Nanobody design against an Azospirillum transhydrogenase alpha subunit-like protein

The target is an NAD/NADP transhydrogenase alpha subunit-like protein from Azospirillum, possibly a single domain of it: MKTFILSDDAMGRPSAVLPAPTTTFTIVLSPGQAKMAPVPTGARVVLFSASAPFWARIGETAAVPTADVLDGNGPEANPVARALEGASLIGLAAASACAVSLSFYR

The starting binder is a nanobody, numbered straight along its sequence, as is the target: QVQLQESGGGLVQAGGSLRLSCAASGRTFSINIMGWFRQAPGKEREFVAAVDWGDGRTYYADSVKGRFTISRDNAKNTVFLQMNSLKPEDTAVYYCAGSRDFIFKLPGDDLDYWGKGTQVTVSS

The predicted pose of the binder on its target:
């Protein structure tokens, strides 16, 4: 698992890019399916990429919303990057068939 | 195949404690992770806690972290959920679950095993 730090340029200065991830999970969701993916030990950051829209919750079960969720616990639609803050699991859900790529950094 | 039996549910006052047990029987060699889910009326079944049967790593939903502790009895294919500082929002049917793979699927599939559930009711 690589550290979430920008890659250095030829002069040893931070560049505009992250290094390629070495710790990736792929989670395949059938339509309406929800899954809990494990967070690898020592991970501090997760990057998301997916083939279709999805819903996520860090540290909790996710579901595709079917009603308004106003208790502050609503899932997040299509997050890009999140700090894990000690969470051990990521909840994922999708209304359509969706493959979610999870890339982890320390 | 694999049968999961929960026990230890009941009625408790807010701030109280309960300890749930789940015993696995049958072809238990196929289970790699065991844990607990819960379902309150009108809500989806949600993850609570799990323990990896190989390396003993524990996993908690953020909503129960620090209040609930999952443990296992290595000799008896049994997992325990110690529930402390219980709140009315912890009221639910608690299901024991076991899986061959590391990812719990909701709803379950052929690789997941579920108990019948035990009721936990927390009064204010």
């Amino acid at each position: 698992m690589k550290t979430f730090i920008l890659s250095d340029d030829a002069m040893g200065r931070p560049s505009a890019v992250l290094p390629a991830p070495t710790t990736t999970f792929t989670i395949v969701l059938s339509p309406g399916q929800a899954k809990m993916a494990p967070v690898p030990t020592g991970a501090r950051v997760v990057l998301f990429s997916a083939s279709a829209p999805f819903w996520a919750r860090i540290g909790e079960t996710a579901a595709v919303p079917t009603a308004d969720v106003l208790d502050g616990n609503g899932p997040e639609a299509n997050p890009v990057a999140r700090a894990l803050e000690g969470a051990s699991l990521i909840g994922l859900a999708a209304a359509s068939a969706c493959a979610v790529s999870l890339s982890f950094y320390r | 195949q694999v049968q999961l039996q929960e026990s230890g549910g009941g009625l408790v006052q807010a701030g109280g404690s309960l300890r749930l047990s789940c015993a696995a029987s049958g072809r238990t060699f196929s289970i790699n992770i065991m844990g607990w889910f819960r379902q309150a009326p009108g809500k989806e079944r949600e993850f609570v806690a799990a323990v990896d049967w190989g390396d003993g790593r524990t996993y908690y939903a953020d909503s129960v972290k620090g209040r609930f502790t999952i443990s296992r009895d290595n000799a008896k294919n049994t997992v325990f959920l110690q529930m402390n500082s219980l709140k009315p929002e912890d009221t639910a049917v608690y299901y024991c679950a076991g899986s061959r793979d590391f990812i719990f699927k909701l709803p379950g599939d052929d690789l997941d095993y579920w108990g019948k559930g035990t009721q936990v009711t927390v009064s204010s």

All structures and outcomes here are computed predictions, not measurements.

1. The first trial changes R to Y at position 57, in the binder's CDR2. The arginine hydrogen-bonds to the backbone of the target's V39, and both bonds to and rests against the target's T41. Is the change harmful or helpful to the complex? It is predicted to be very harmful. The variant has no reliable docked position, probably because a rigid ring cannot reproduce the reach and hydrogen bonding of arginine along this target loop. The starting design remains the running best.

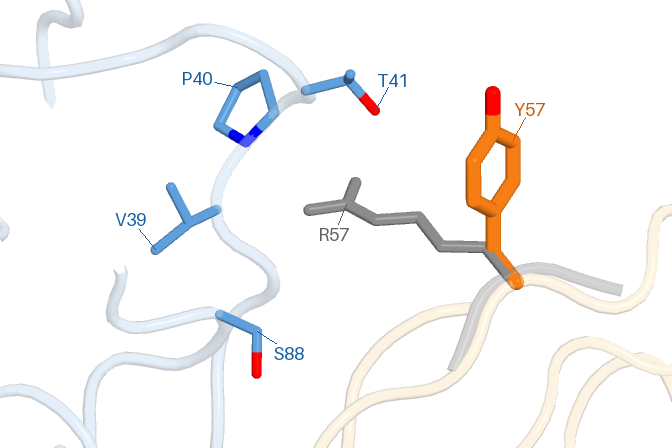
R to Y at binder position 57, overlaid on the earlier pose near target V39, P40, T41 and S88, with the old side chain gray, the new one orange and the target's residues blue. Each close-up shows one of several predicted models, with close polar atoms joined by dashes; the text goes by what most predictions agree on, which may be fewer bonds.

2. Also in CDR2, the binder's Y59 lies against the target's S88 and L89. Does changing Y to V at position 59 make the binder stick better? No, predicted binding is far worse, and the change is dropped. No convincing complex forms. Valine is hydrophobic but short, so it likely leaves bare a surface that the ring covered.

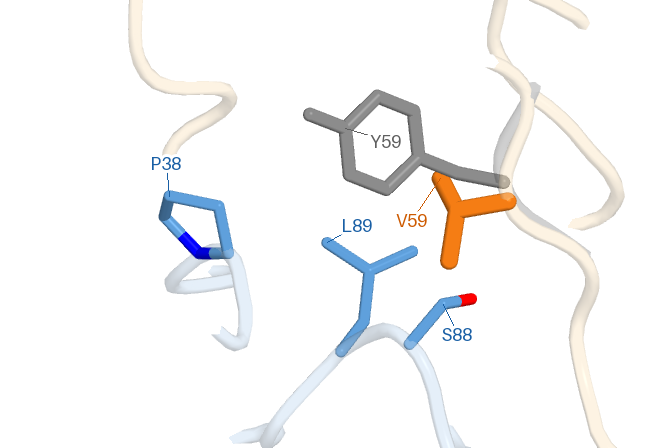
Y to V at binder position 59, overlaid on the earlier pose near target P38, S88 and L89.

3. Changing Y to F at position 59 keeps the ring that meets the target's S88 and L89 and removes only its hydroxyl. Is binding preserved? No, it is predicted to fall, though less than with valine. The placement of the binder is again uncertain. The ring and the hydroxyl both appear to contribute, so tyrosine stays.

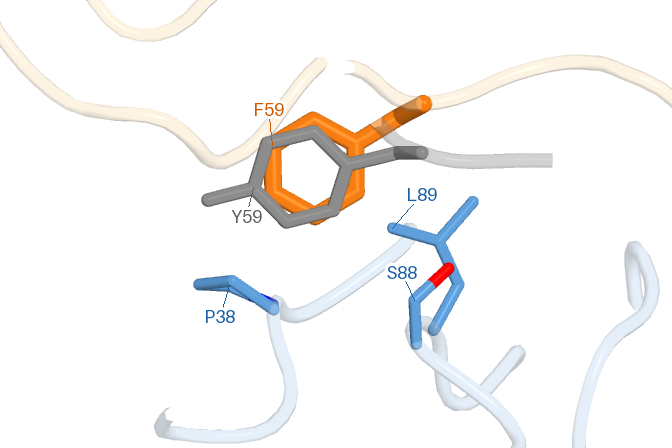
Y to F at binder position 59, with target P38, S88 and L89.

4. In the binder's CDR3, L106 touches the target's A34 and shares a backbone hydrogen bond with it. Is L to T at position 106 a gain, a loss or a wash? A predicted gain, and the variant becomes the running best. Threonine still touches A34, but the backbone bond disappears, as do the contacts between binder R57 and target T41. Lost contacts do not explain an improvement, though a smaller, more polar side chain may let the loop settle more comfortably.

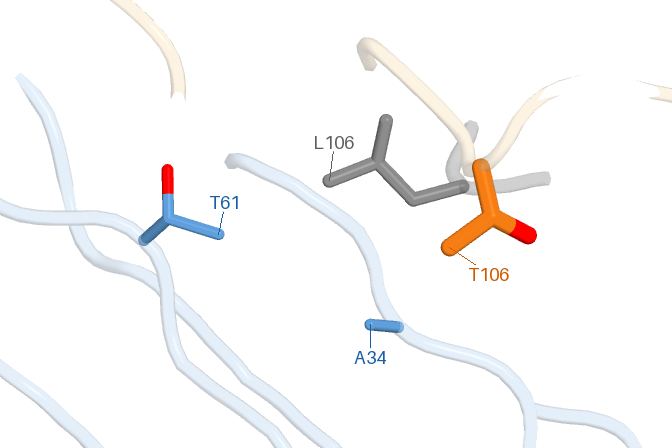
L to T at binder position 106, with target A34 and T61.

5. The binder's F104, in CDR3, rests on the target's M36, and their backbones are hydrogen-bonded. What is the net effect of changing F to S at position 104? A large predicted loss, so phenylalanine is retained. The variant finds no dependable binding position. Serine can make the same backbone bond in principle, which suggests that this version of the loop needs the ring to hold it against the methionine.

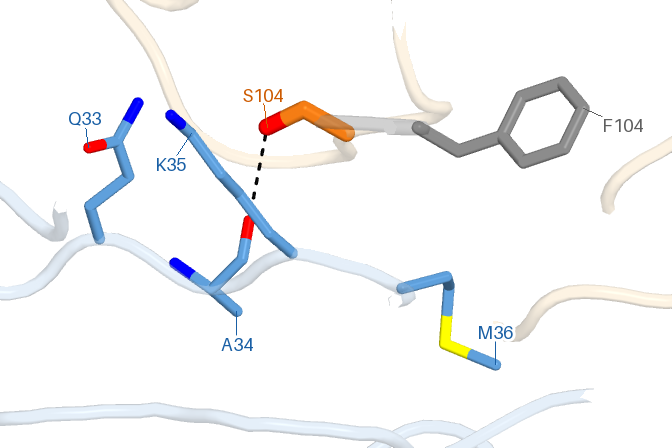
F to S at binder position 104, with target Q33, A34, K35 and M36.

6. The binder's T106 sits against the target's A34. Does T to F at position 106 help or harm the complex? It does great harm in the prediction, and threonine stays. Phenylalanine touches A34 and even restores the backbone bond that leucine made, so the contacts alone do not account for the loss. With threonine ahead of both larger residues, bulk seems unwelcome here.

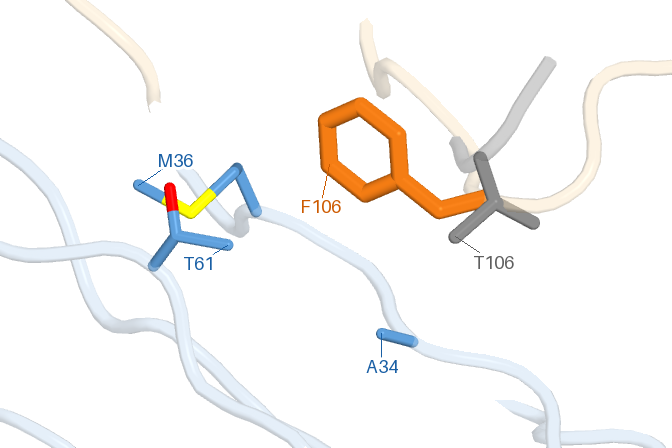
T to F at binder position 106, with target A34, M36 and T61.

7. The binder's S99, near the start of CDR3, has no lasting contact with the target. Does S to G at position 99 make the binder hold on better? Yes, predicted binding improves, and the change joins the running best. Glycine makes no lasting contact either, so any benefit is presumably indirect. It allows backbone angles that other residues resist, which may help the loop take its binding shape.

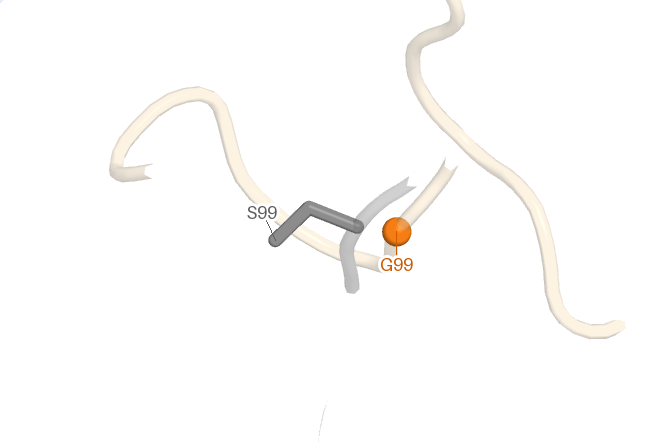
S to G at binder position 99, with no target residue near enough to draw.

8. In the running best, the binder's R57 keeps just its hydrogen bond to the backbone of the target's V39. Does binding survive R to S at position 57? No, it is predicted to drop sharply, and arginine is kept. The complex loses its well-defined arrangement. Serine can donate a hydrogen bond, but it is probably much too short to reach the same partner.

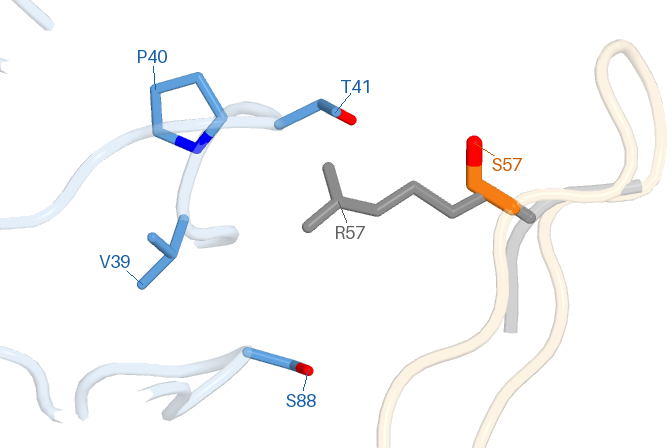
R to S at binder position 57, with target V39, P40, T41 and S88.

9. The binder's K105, in CDR3, only grazes the target's K35. Is K to L at position 105 a gain, a loss or a wash? The prediction is a gain, and this is the new running best. Leucine settles against the target's T61. Binder F37 now meets target M36, binder F104 meets target K35 and binder T106 meets target Q33, while binder I103 leaves K35. Removing a positive charge beside the target's lysine and adding a nonpolar contact may both help.

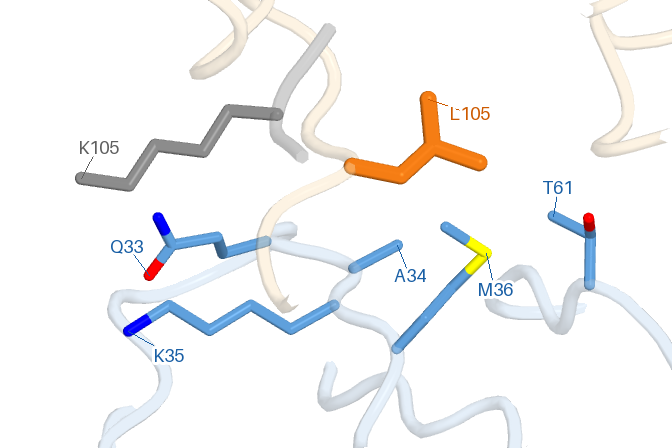
K to L at binder position 105, with target Q33, A34, K35, M36 and T61.

10. The binder's R57 is still bonded to the backbone of the target's V39. What is the net effect of R to V at position 57? A large loss in predicted binding, so the running best stands. Valine makes no consistent target contact, and the nearby binder Y59 comes away from target S88. The arginine's bond may therefore also help seat the rest of CDR2.

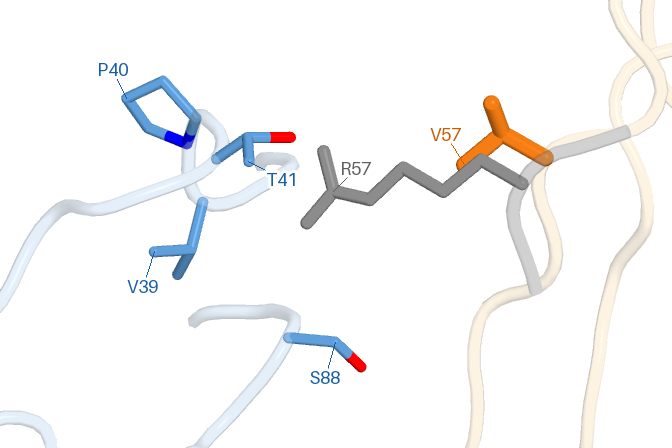
R to V at binder position 57, with target V39, P40, T41 and S88.

11. The binder's P107, in CDR3, lightly brushes the target's G32, Q33 and A34. Is P to T at position 107 helpful or harmful? Very harmful, according to the prediction, and proline stays. Threonine holds no contact, and the interface shifts. Binder F37 leaves target M36 and binder F47 loses its backbone bond to target T61, while binder Y59 and I103 pick up target L89 and I27, respectively. Binder D62 replaces E46 as the acid close to target E60. Proline's rigid backbone probably shapes the loop, giving it a role beyond its light contacts.

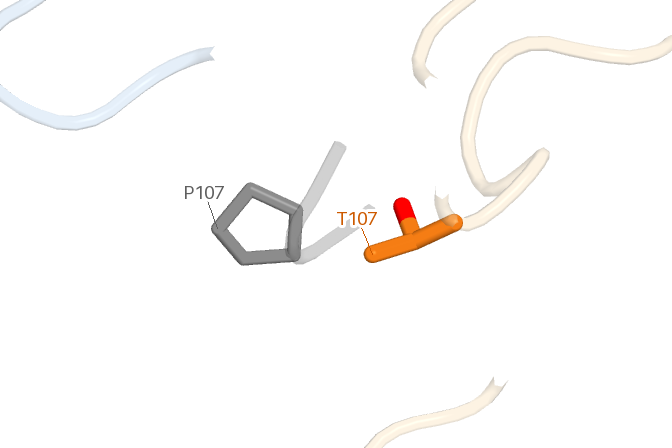
P to T at binder position 107, with the old binder overlaid on the new pose and no target residue near enough to draw.

12. This trial makes three changes in CDR3: I to V at position 103, F to D at position 104 and G to N at position 108. Beforehand, I103 skims the target's M36, F104 leans on the target's K35, and G108 has no regular partner. Does the binder stick better? Yes, predicted binding improves, and all three enter the running best. N108 hydrogen-bonds to the backbone of target G32 and A34 and lies against Q33 and A34. V103 just brushes target I27 and M36, and D104 has no stable contact. Binder F102 gains target L89 and binder P107 gains target A34 and M36, while binder L105 and T106 release target T61 and Q33. An amide suits exposed backbone, but no single change can be credited. The ring at 104, which serine could not replace earlier, is evidently dispensable in this rearranged loop.

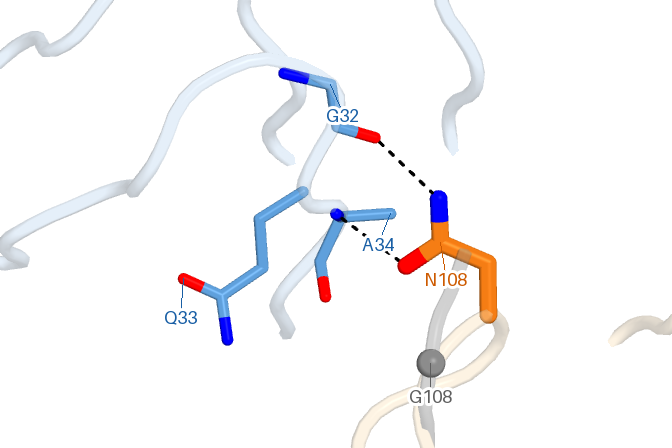
G to N at binder position 108, with the old binder overlaid on the new pose near target G32, Q33 and A34.

13. The binder's F102, in CDR3, now covers the target's M36, A37, P38 and L89. Is binding preserved with F to Q at position 102? No, it is predicted to be much weaker, and the change is discarded. The variant cannot be placed with confidence. All four target residues are nonpolar, and a flexible polar amide is likely a poor substitute for a flat hydrophobic ring.

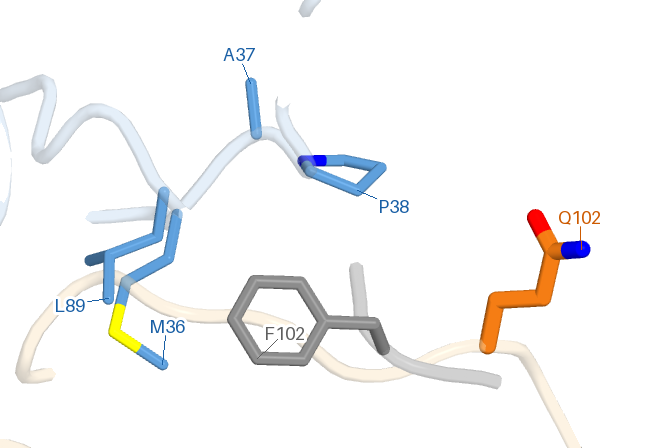
F to Q at binder position 102, overlaid on the earlier pose near target M36, A37, P38 and L89.

14. Here the binder takes R to K at position 57, F to Y at position 102 and N to R at position 108. The old residues respectively bond to the target's V39, cover its nonpolar patch around P38, and bond to its G32 and A34. Gain, loss or wash? A large predicted loss, and none is kept. No reliable complex emerges. Lysine offers fewer hydrogen-bonding groups, tyrosine brings a hydroxyl to a greasy patch, and arginine may be too long at 108, but their effects cannot be separated.

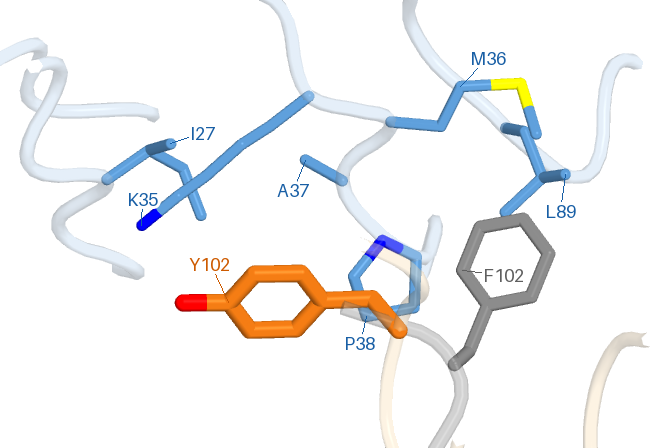
F to Y at binder position 102, with target I27, K35, M36, A37, P38 and L89.

15. In the running best, the binder's Y59 now rests on the target's P38 and S88. What is the net effect of Y to F at position 59 in this setting? A predicted loss, as before, and tyrosine is retained. Phenylalanine touches the same two residues, so the contacts do not explain the difference. The hydroxyl seems useful even without an identified hydrogen bond to the target.

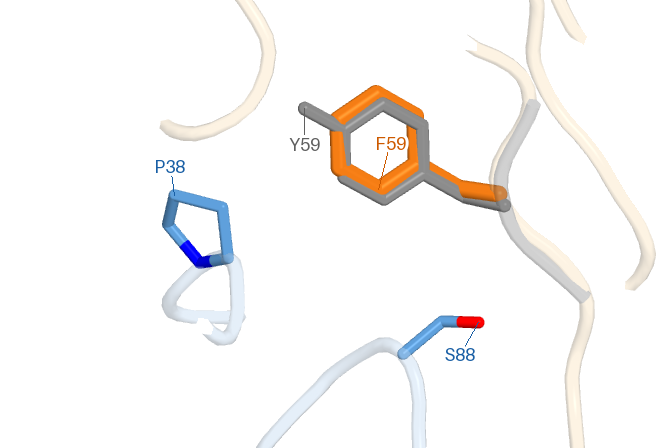
Y to F at binder position 59, with target P38 and S88.

16. This trial combines R to W at position 57, F to N at position 102 and N to Y at position 108. The outgoing residues hold the target at the V39 backbone, the nonpolar patch around P38, and G32 to A34. Is the combination harmful or helpful? It is predicted to be severely harmful, and the running best is unchanged. The binder has no settled position. Two hydrogen-bonding residues become bulky rings while a packing ring becomes polar, and any of these could be responsible.

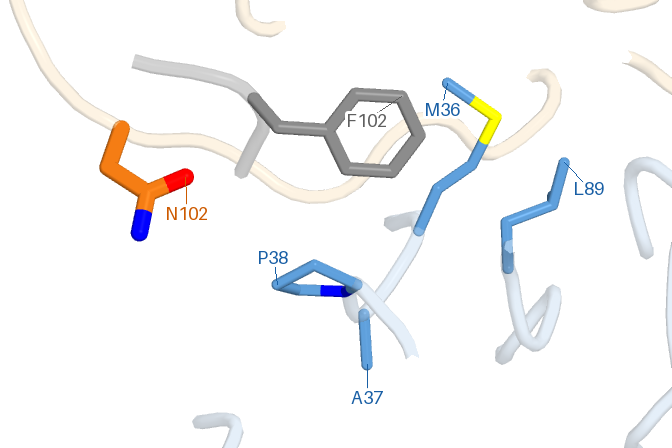
F to N at binder position 102, overlaid on the earlier pose near target M36, A37, P38 and L89.

17. Changing F to D at position 102 puts an acid where the binder's ring meets the target's M36, A37, P38 and L89. Does the binder stick better? No, predicted binding is far worse, and phenylalanine stays. No trustworthy arrangement is found. Aspartate covers less surface and would probably have to shed water with no opposite charge in the patch to compensate.

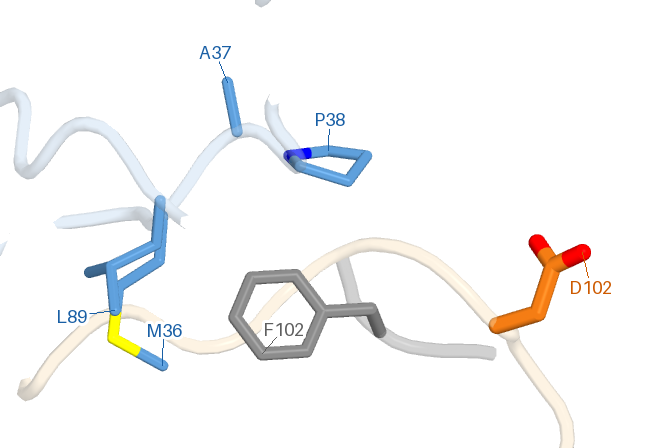
F to D at binder position 102, overlaid on the earlier pose near target M36, A37, P38 and L89.

The overall best is the design from trial 12, which has a confidently modelled interface and is predicted to bind far better than the start. It carries S to G at position 99, I to V at 103, F to D at 104, K to L at 105, L to T at 106 and G to N at 108, all in CDR3.

Its sequence is: QVQLQESGGGLVQAGGSLRLSCAASGRTFSINIMGWFRQAPGKEREFVAAVDWGDGRTYYADSVKGRFTISRDNAKNTVFLQMNSLKPEDTAVYYCAGGRDFVDLTPNDDLDYWGKGTQVTVSS

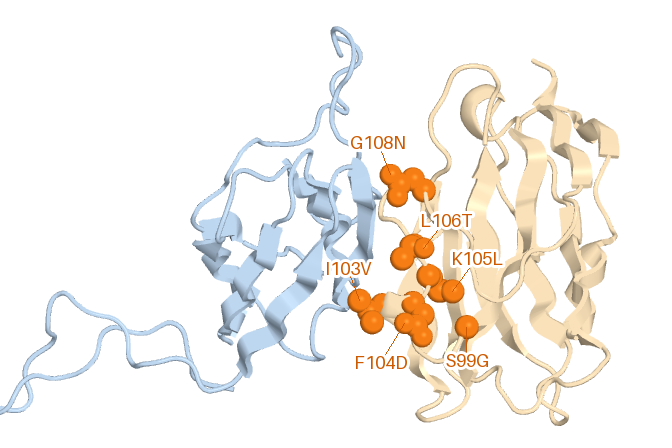
The whole final complex, with the target pale blue, the binder pale orange and the side chains that differ from the start as orange spheres.

The predictions favor a binder that covers the target's nonpolar M36, A37, P38 and L89 with aromatic rings and hydrogen-bonds to the backbone on either side. That means phenylalanine at binder position 102, tyrosine at 59 against target P38 and S88, and arginine at 57 reaching target V39. Along target G32 to M36, they favor a small threonine at binder position 106 and proline at 107, with the bonds from N108 and D109 alongside, although neither of those two was tested alone. Glycine at 99 and leucine at 105 each helped when introduced, yet neither holds a steady contact in the best design.

The binder's framework supplies the rest of the modelled interface and was never varied. Its F37 and F47 lie on target M36, with F47 also reaching L89. Its D62 and S63 bond to the target around G59 and E60, and its Y60 and K65 bond to target S88 and G86, respectively.

The predictions argue against polar or charged residues at binder position 102, short or aromatic replacements for R57, trimming Y59 even by its hydroxyl, a bulky ring at 106, and giving up the proline at 107.